# Shaping an antibody Fv against an Immunity protein 35 domain

A phenylalanine carried on a loop is perhaps the most distinctive residue of this site on the Immunity protein 35 domain-containing protein from Kitasatospora.

Target sequence: MLSRSEAHDRAKEFLDQHYVNDPMTIVLQPELTAEHDWAWAVRFDSQEHLDTGDIFKAPFNRLLIVPKDGSPVHLAPTGFTMDQTAHYLGTGEHPGQQTEG

Starting Fv: VH: EVQLQESGPSLVKPSQTLSLTCSVTGDSVSKKSWSWIRKFPGNKLEYMGYINDEGEIYYHPSLKSRISITRDTSKNQYYLQLNSVTTEDTATYYCARNEAEYWGQGTSVTVSS VL: DIVLTQSPATLSVTPGDSVSLSCRASQSVSDRLHWYQQKSHESPRLLIKYAIILASGIPSRFSGSGSGTDFTLSINSVETEDFGMYFCQQLSKGTSTFGGGTKLEIK

Predicted starting complex, target first:
């Protein structure tokens, strides 16, 4: 299972590749990392947004999910209700996969 | 400490241009983004637009034909100009830093004949 | 435009009660949602930024939750200084809008 430190390393690798062609300078916000049963929720932003406060300089989605079992890092799904987000963070089950009651 | 202060007329006649100034202390207008926000009677807030550190401008679509936001970095000020005002523009006007994390005290503007 | 719907419009409570205020967006805004408090004759004060992050100097009895379309501001054990208006603001690309507000008043 990945530690907090290992999760940050995985997050950095993902972000370096995901934003490789983007002029934004992506930085982790490790003080905001949250632990869930199956994953680390890792926050990030752009240095340009942090320096200037200009939201147009920020990435739209600033939350990564880093599964503890080493499964692929991914951007947190958007468009979920509060209940769907809590379910996903707690279980790893995506609402679009039809949760069985 | 960052402080923002609005100044300008409290009464404007319909069809005229409303011009407001935001004076900033404790921070540099050239290094951050700065916005104008207004609060109508009845507690409705409207985000009007902003100017960023590079001088780029963003306006609410409903205002884009009549609004102008500019700055003077040598005076550490930025400005709102709203053309062709009507009584519907009666509001308290606020300047704010960034995505509205610091607000000025607000200035009440009445549009009336 | 992204519409933010705040509920309830008015919430009457006794100091010491714990409360939750709702803000729902007409489409996803990711975590780009701020919460503000505004008392009579004062400017708005930032409470929560980006849905969950407590702003500097704000008491820990305030907290935010949610992402996407549904957001909640929670106040654990309301104090007399907490009465006033509460607004949410979304900061999606190229636009920003505010909710209609919730008035928190003494019962």
């Amino acid at each position: 299972m990945l530690s907090r430190s290992e999760a940050h390393d995985r997050a950095k690798e993902f972000l370096d590749q995901h934003y490789v062609n983007d002029p934004m300078t992506i930085v982790l916000q490790p003080e905001l990392t949250a632990e869930h049963d199956w994953a680390w929720a890792v926050r990030f932003d752009s240095q340009e947004h942090l320096d200037t406060g200009d939201i147009f300089k920020a990435p739209f989605n600033r939350l990564l999910i880093v599964p503890k079992d080493g499964s692929p890092v991914h951007l947190a799904p958007t468009g979920f209700t509060m209940d769907q987000t809590a379910h996903y963070l707690g279980t790893g089950e995506h609402p679009g996969q039809q949760t069985e009651g | 400490e960052v402080q923002l202060q609005e100044s300008g007329p409290s009464l404007v006649k319909p069809s005229q241009t409303l011009s407001l100034t935001c004076s900033v202390t404790g921070d540099s207008v050239s290094k951050k983004s700065w916005s104008w926000i207004r609060k109508f009677p009845g507690n409705k807030l409207e985000y009007m637009g902003y100017i960023n550190d590079e001088g780029e401008i963003y306006y609410h679509p409903s205002l884009k034909s009549r609004i102008s936001i500019t700055r003077d970095t040598s005076k550490n000020q930025y400005y709102l100009q709203l053309n062709s005002v009507t009584t519907e523009d009666t509001a308290t006007y606020y300047c704010a830093r960034n995505e509205a994390e610091y607000w000025g005290q607000g200035t009440s503007v009445t549009v009336s004949s | 435009d992204i519409v933010l719907t705040q509920s309830p419009a008015t919430l009457s409570v006794t100091p010491g009660d714990s409360v939750s205020l709702s803000c729902r967006a007409s489409q996803s805004v990711s975590d780009r949602l701020h919460w503000y408090q505004q008392k009579s004759h004062e400017s708005p004060r930032l409470l929560i930024k980006y849905a969950i992050i407590l702003a500097s100097g704000i008491p820990s009895r305030f907290s935010g939750s949610g992402s996407g379309t549904d957001f909640t501001l929670s106040i654990n054990s309301v104090e007399t200084e907490d009465f006033g208006m509460y607004f949410c603001q979304q900061l999606s690309k190229g636009t920003s809008t505010f909710g209609g507000g919730t008035k928190l008043e003494i019962k």

That residue, target F60, follows a helical stretch containing I55, F56 and K57, with the charged D54 and R62 in the flanking loops. Binder residues are marked heavy or light, and numbering runs sequentially along each chain. All structures and binding effects described here were predicted by computation, and none was measured. The starting Fv, which served as the first lead, could not be placed reliably on the target.

## 1. Heavy E99K

Heavy E99K, in CDR-H3, gave a poorer predicted binder than the starting Fv. The mutation reversed a charge, but neither version had a trustworthy pose, so no contact could explain the loss. The glutamate stayed.

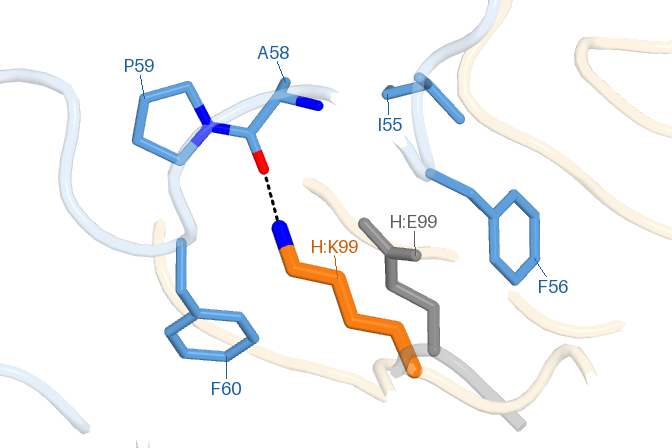
Heavy E99K near target I55, F56 and F60, with the old binder laid onto the new pose, the old side chain gray, the new one orange and target residues blue. Throughout, dashed lines are the polar contacts of just the one model drawn; only those that persist from model to model count as bonds in the text.

## 2. Heavy Y58W

With heavy Y58W in CDR-H2, predicted binding was essentially unchanged. One aromatic ring system gave way to a larger one, and the placement of the Fv remained uncertain. The mutation was not kept.

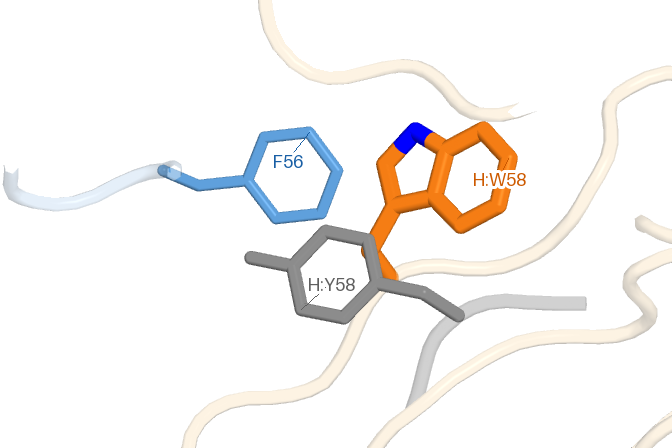
Heavy Y58W, shown with target F56.

## 3. Light S30H

The candidate carrying light S30H was expected to bind about as well as the current lead. Exchanging a small hydroxyl side chain for an imidazole in CDR-L1 did not settle the pose, and the starting sequence remained in place.

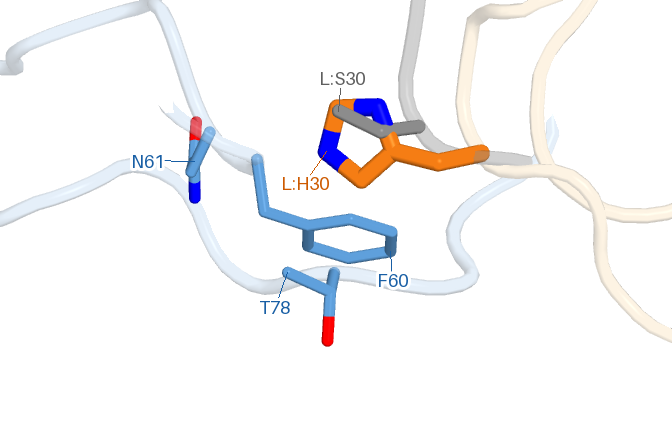
Light S30H, shown with target F60, N61 and T78.

## 4. Heavy S33A, light Y50H and light L91V

Together, heavy S33A, light Y50H and light L91V made a poorer predicted binder. Each reduced the size of a side chain, in CDR-H1, CDR-L2 and CDR-L3 respectively. Without a dependable pose or separate tests, the loss could not be traced to any one of them, and all were dropped.

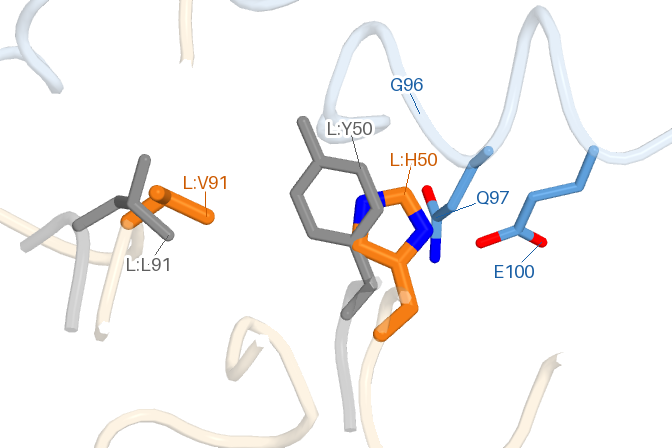
Light Y50H and L91V with target G96, Q97 and E100, the old binder superimposed on the new pose.

## 5. Light S28D

Light S28D produced a better predicted binder, which became the current lead. The Fv now had a defined pose, in which the new CDR-L1 aspartate lay against target F60 and T78 and hydrogen bonded to T78. A carboxylate is a good hydrogen bond acceptor, so it may have helped to locate CDR-L1 against these target loops. The uncertain earlier pose allowed no direct comparison with the serine.

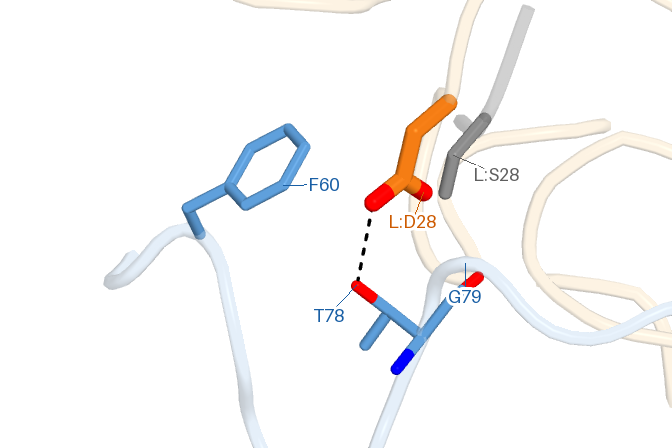
Light S28D beside target F60, T78 and G79.

## 6. Heavy Y50R, light R32L and light K93R

The candidate combining heavy Y50R, light R32L and light K93R was expected to be a stronger binder, and all three mutations were carried forward.

In CDR-L1, light R32 had rested against target I55 and F60 while hydrogen bonding to the backbone of A58 and P59. Leucine gave up those bonds but kept the nonpolar contacts. In CDR-L3, light K93 had only grazed target F56, whereas arginine lay against F60. In CDR-H2, heavy R50 kept the tyrosine's contact with target F56 but not that with D54.

Elsewhere, light L91 met target F56 and light S92 met F60, while heavy S33, N52 and D53 lost contacts with target T52 and D54. Closer hydrophobic packing by the light chain plausibly outweighed the lost polar bonds, although this candidate alone could not single out a mutation.

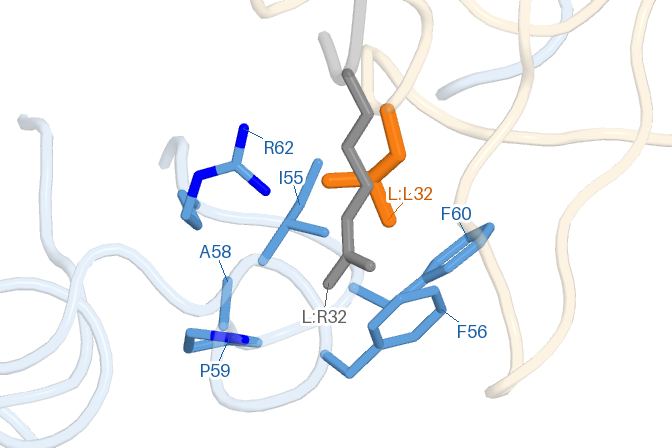
Light R32L among target I55, F56, A58, P59, F60 and R62.

## 7. Light L32D

A far poorer predicted binder resulted from light L32D. Leucine had spanned target I55 and F60, while aspartate kept I55, lost F60 and formed a salt bridge with target R62. Light Y50, L91 and S92 also lost their respective contacts with target I55, F56 and F60, as the heavy chain regained its contacts with T52 and D54.

A charge beside this hydrophobic patch apparently cost much more than the salt bridge returned. The leucine was retained.

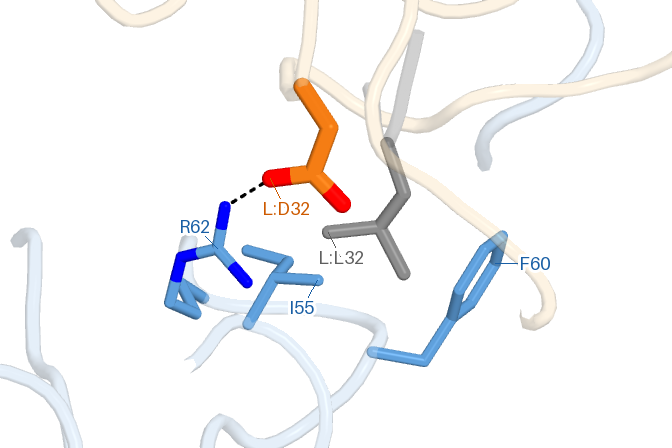
Light L32D with target I55, F60 and R62.

## 8. Light D28S

The reversion light D28S was expected to make a much weaker binder. Serine still touched target T78 and hydrogen bonded to its backbone, but it lacked the aspartate's contact with F60. Light L91 also came away from target F56.

New heavy-chain contacts, including a salt bridge from heavy R50 to target D54, did not compensate. The aspartate therefore still mattered in the current lead, perhaps because it engaged target F60 and T78 together, and it stayed.

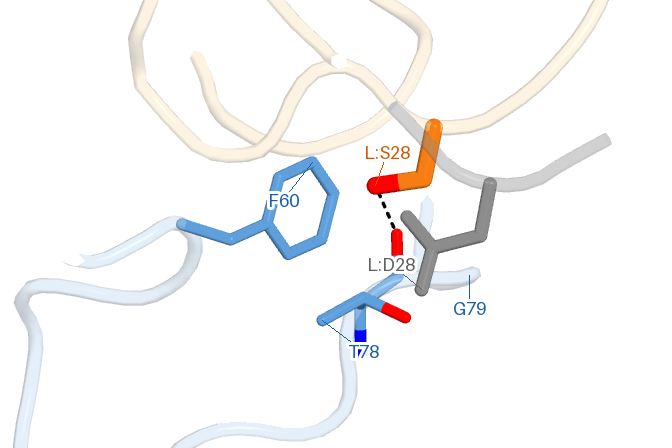
Light D28S beside target F60, T78 and G79.

## 9. Light R93Y

Light R93Y yielded a poorer predicted binder and was set aside. Arginine had lain against target F60, but tyrosine only brushed F56. Its neighbours light L91 and S92 lost their contacts with target F56 and F60, while the heavy chain again gained polar bonds to T52 and D54. An aromatic ring might seem a natural partner for phenylalanines, yet the flexible arginine appeared to seat CDR-L3 better.

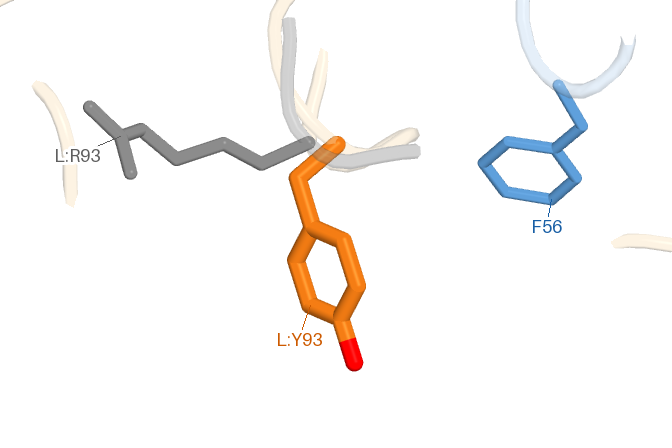
Light R93Y and target F56, with the old binder overlaid on the new pose.

## 10. Light Y50R

Light Y50R left predicted binding about where it was. The CDR-L2 tyrosine had contacted target H49 and I55 and hydrogen bonded to H49. Arginine kept I55, lost H49 and brought its positive charge near target R62. These changes looked unfavorable, so the contacts did not explain the even result. The current lead kept its tyrosine.

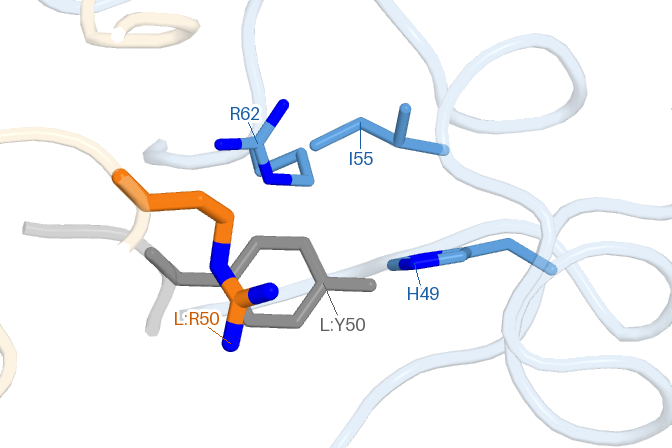
Light Y50R with target H49, I55 and R62.

## 11. Light L91F

With light L91F, the Fv was expected to be a stronger binder, and it took over as the current lead. Both leucine and phenylalanine at this CDR-L3 position sat against target I55 and F56. Since the partners were the same, the gain probably came from fit: a broad ring can cover more of a surface formed by an isoleucine and another aromatic residue.

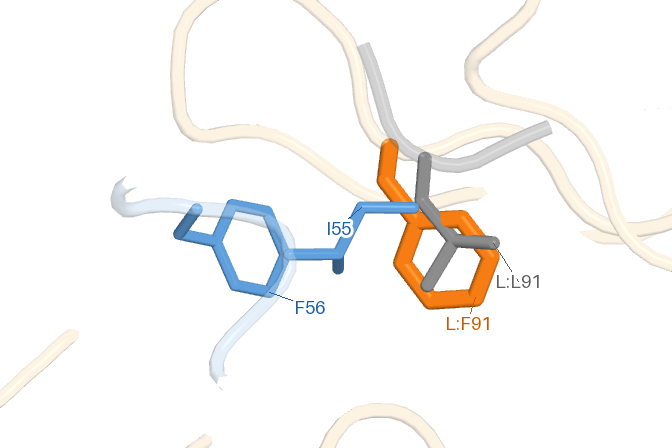
Light L91F beside target I55 and F56.

## 12. Heavy N98L, light I52Y and light R93Y

Combining heavy N98L, light I52Y and light R93Y gave a poorer predicted binder, and none was kept. In CDR-H3, heavy N98 had scarcely reached target D54, whereas leucine contacted D54, I55 and F56. In CDR-L2, light I52 had rested on target M82, but tyrosine made only a glancing contact with R43. Light Y93 preserved the contact with target F60 this time. Heavy S33 gained a hydrogen bond to target D54, and light S67 lost its bond to the T78 backbone.

Light R93Y had already been unfavorable alone and may have contributed here. The individual effects of the other mutations remained unknown.

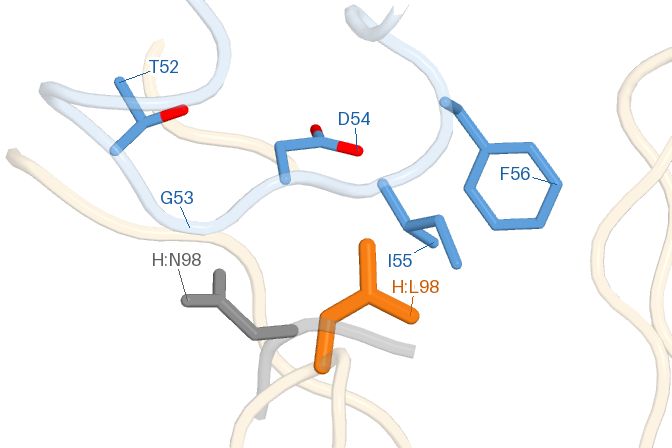
Heavy N98L with target T52, G53, D54, I55 and F56.

## 13. Light S30M, light F91L and light S92F

The candidate with light S30M, F91L and S92F was expected to be a far weaker binder. Light S30 had hydrogen bonded to the backbone of target F60. Methionine lost that bond, though it still touched F60 and T78 and added N61. Light L91 only skimmed target I55, where phenylalanine had covered I55 and F56. Light F92 made fuller contact with target F60 than serine had.

The pose also shifted. Light D28 and L32 lost target F60, light I52 lost M82, and the heavy chain gained contacts with T52 and D54. Added bulk around F60 may have displaced the light chain, but the set also undid a favorable mutation, so the causes could not be separated. The current lead stood.

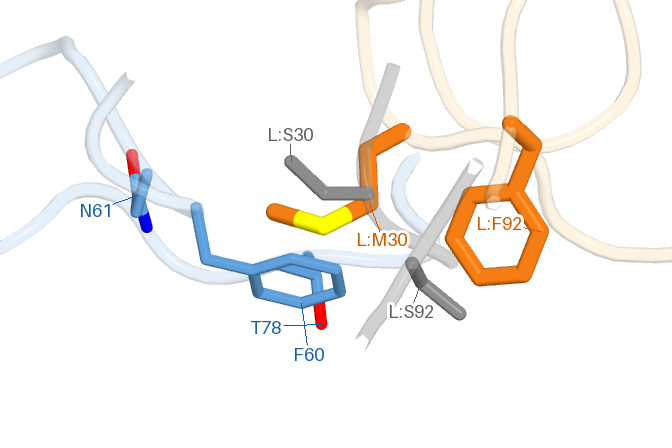
Light S30M and S92F around target F60, N61 and T78.

## 14. Light F91G

Light F91G made the Fv a poorer predicted binder. With the ring gone, only marginal contact with target I55 and F56 remained, and the salt bridge between heavy E54 and target K57 was lost as well. Phenylalanine had now outperformed both leucine and glycine, consistent with a need to fill hydrophobic space here, and it was retained.

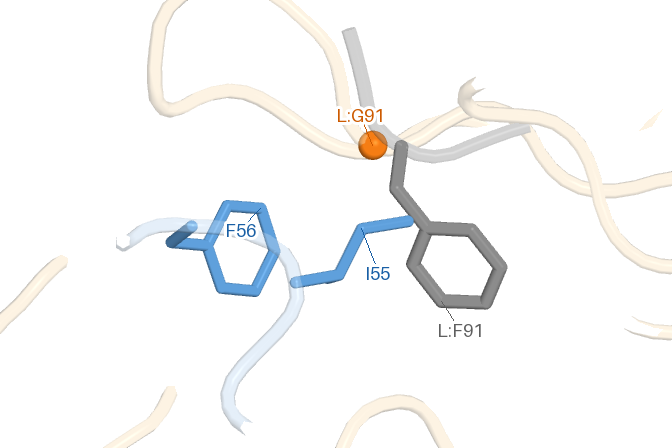
Light F91G beside target I55 and F56.

## 15. Light Y50F

A weaker binder was expected from light Y50F, which was not adopted. The ring still met target H49 and I55 and now also touched R62, but removing the hydroxyl eliminated the hydrogen bond to H49. Light F91 lost target F56, while CDR-H2 gained contacts with T52 and D54. The hydroxyl may have helped to position the ring, although the arginine result showed that a bond to H49 was not indispensable.

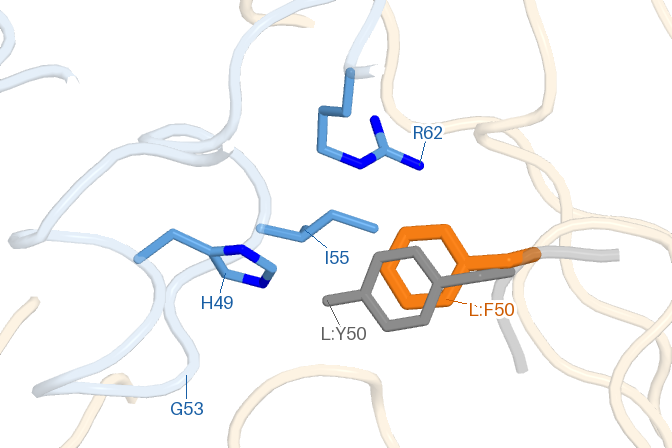
Light Y50F with target H49, G53, I55 and R62.

## 16. Light Y50T

Light Y50T gave a poorer predicted binder, leaving the current lead unchanged. The short threonine lost target H49 and hardly reached I55 and R62. Light D28 gained contact with target T78 and heavy D53 escaped the like charge of target D54, but heavy E54 lost its salt bridge to K57.

Across the single mutations at light position 50, tyrosine and arginine fared better than phenylalanine and threonine. One reading is that this position needed both reach and a polar tip.

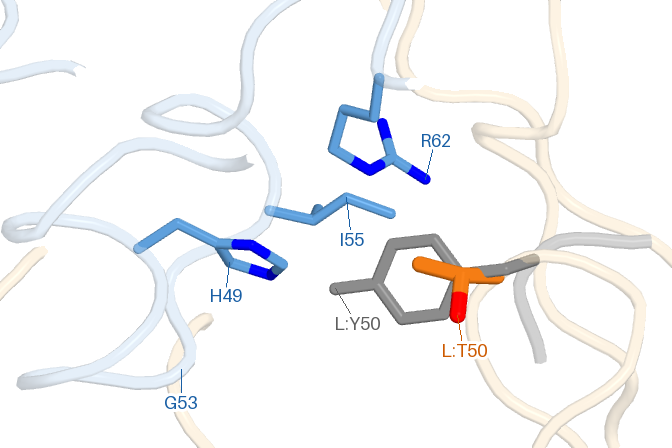
Light Y50T with target H49, G53, I55 and R62.

## The resulting design

The best design overall was candidate 11, carrying heavy Y50R and light S28D, R32L, L91F and K93R. It was a far better predicted binder than the starting Fv, and its interface was modelled with confidence.

Final Fv: VH: EVQLQESGPSLVKPSQTLSLTCSVTGDSVSKKSWSWIRKFPGNKLEYMGRINDEGEIYYHPSLKSRISITRDTSKNQYYLQLNSVTTEDTATYYCARNEAEYWGQGTSVTVSS VL: DIVLTQSPATLSVTPGDSVSLSCRASQDVSDLLHWYQQKSHESPRLLIKYAIILASGIPSRFSGSGSGTDFTLSINSVETEDFGMYFCQQFSRGTSTFGGGTKLEIK

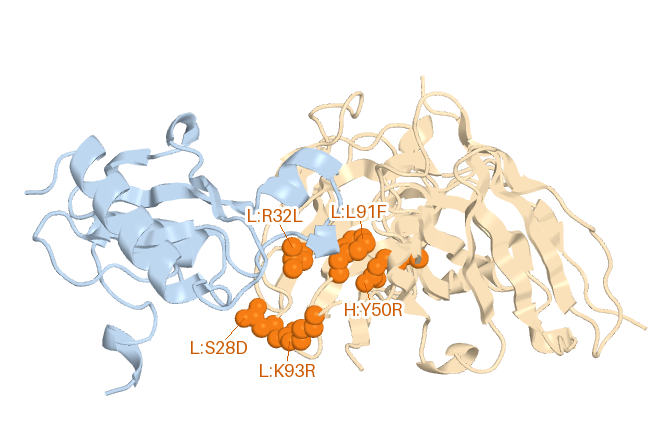
The whole final complex, with the target pale blue, the binder pale orange and the side chains that differ from the start as orange spheres.

## What this target wants from a binder

The predictions favored a light chain seated closely on target I55, F56 and F60. This called for a large aromatic residue at light 91, against I55 and F56, and a nonpolar one such as leucine at light 32, spanning I55 and F60. At light 93, arginine alongside F60 was preferred to tyrosine.

Around that core, the predictions favored aspartate at light 28, linking target F60 and T78, and a long side chain with a polar end at light 50. The final model also had hydrogen bonds from light S30, S67 and G68 to the target backbone, and salt bridges from light D31 to target R62 and from heavy D53 and E54 to target K57. Heavy R50 lay against target F56, and heavy E99 along G53 to I55. The separate contributions of these supporting contacts were not established.

The changes to avoid, by these predictions, were a negative charge at light 32, serine at light 28, a smaller side chain at light 91, and a short or wholly nonpolar one at light 50. Added bulk at light 30 and 92 was suspect, though tested only in combination in a defined pose. Extra heavy-chain bonds to target T52 and D54 repeatedly appeared in poorer predicted binders, and did not make up for loosening the light chain's hold on the hydrophobic patch.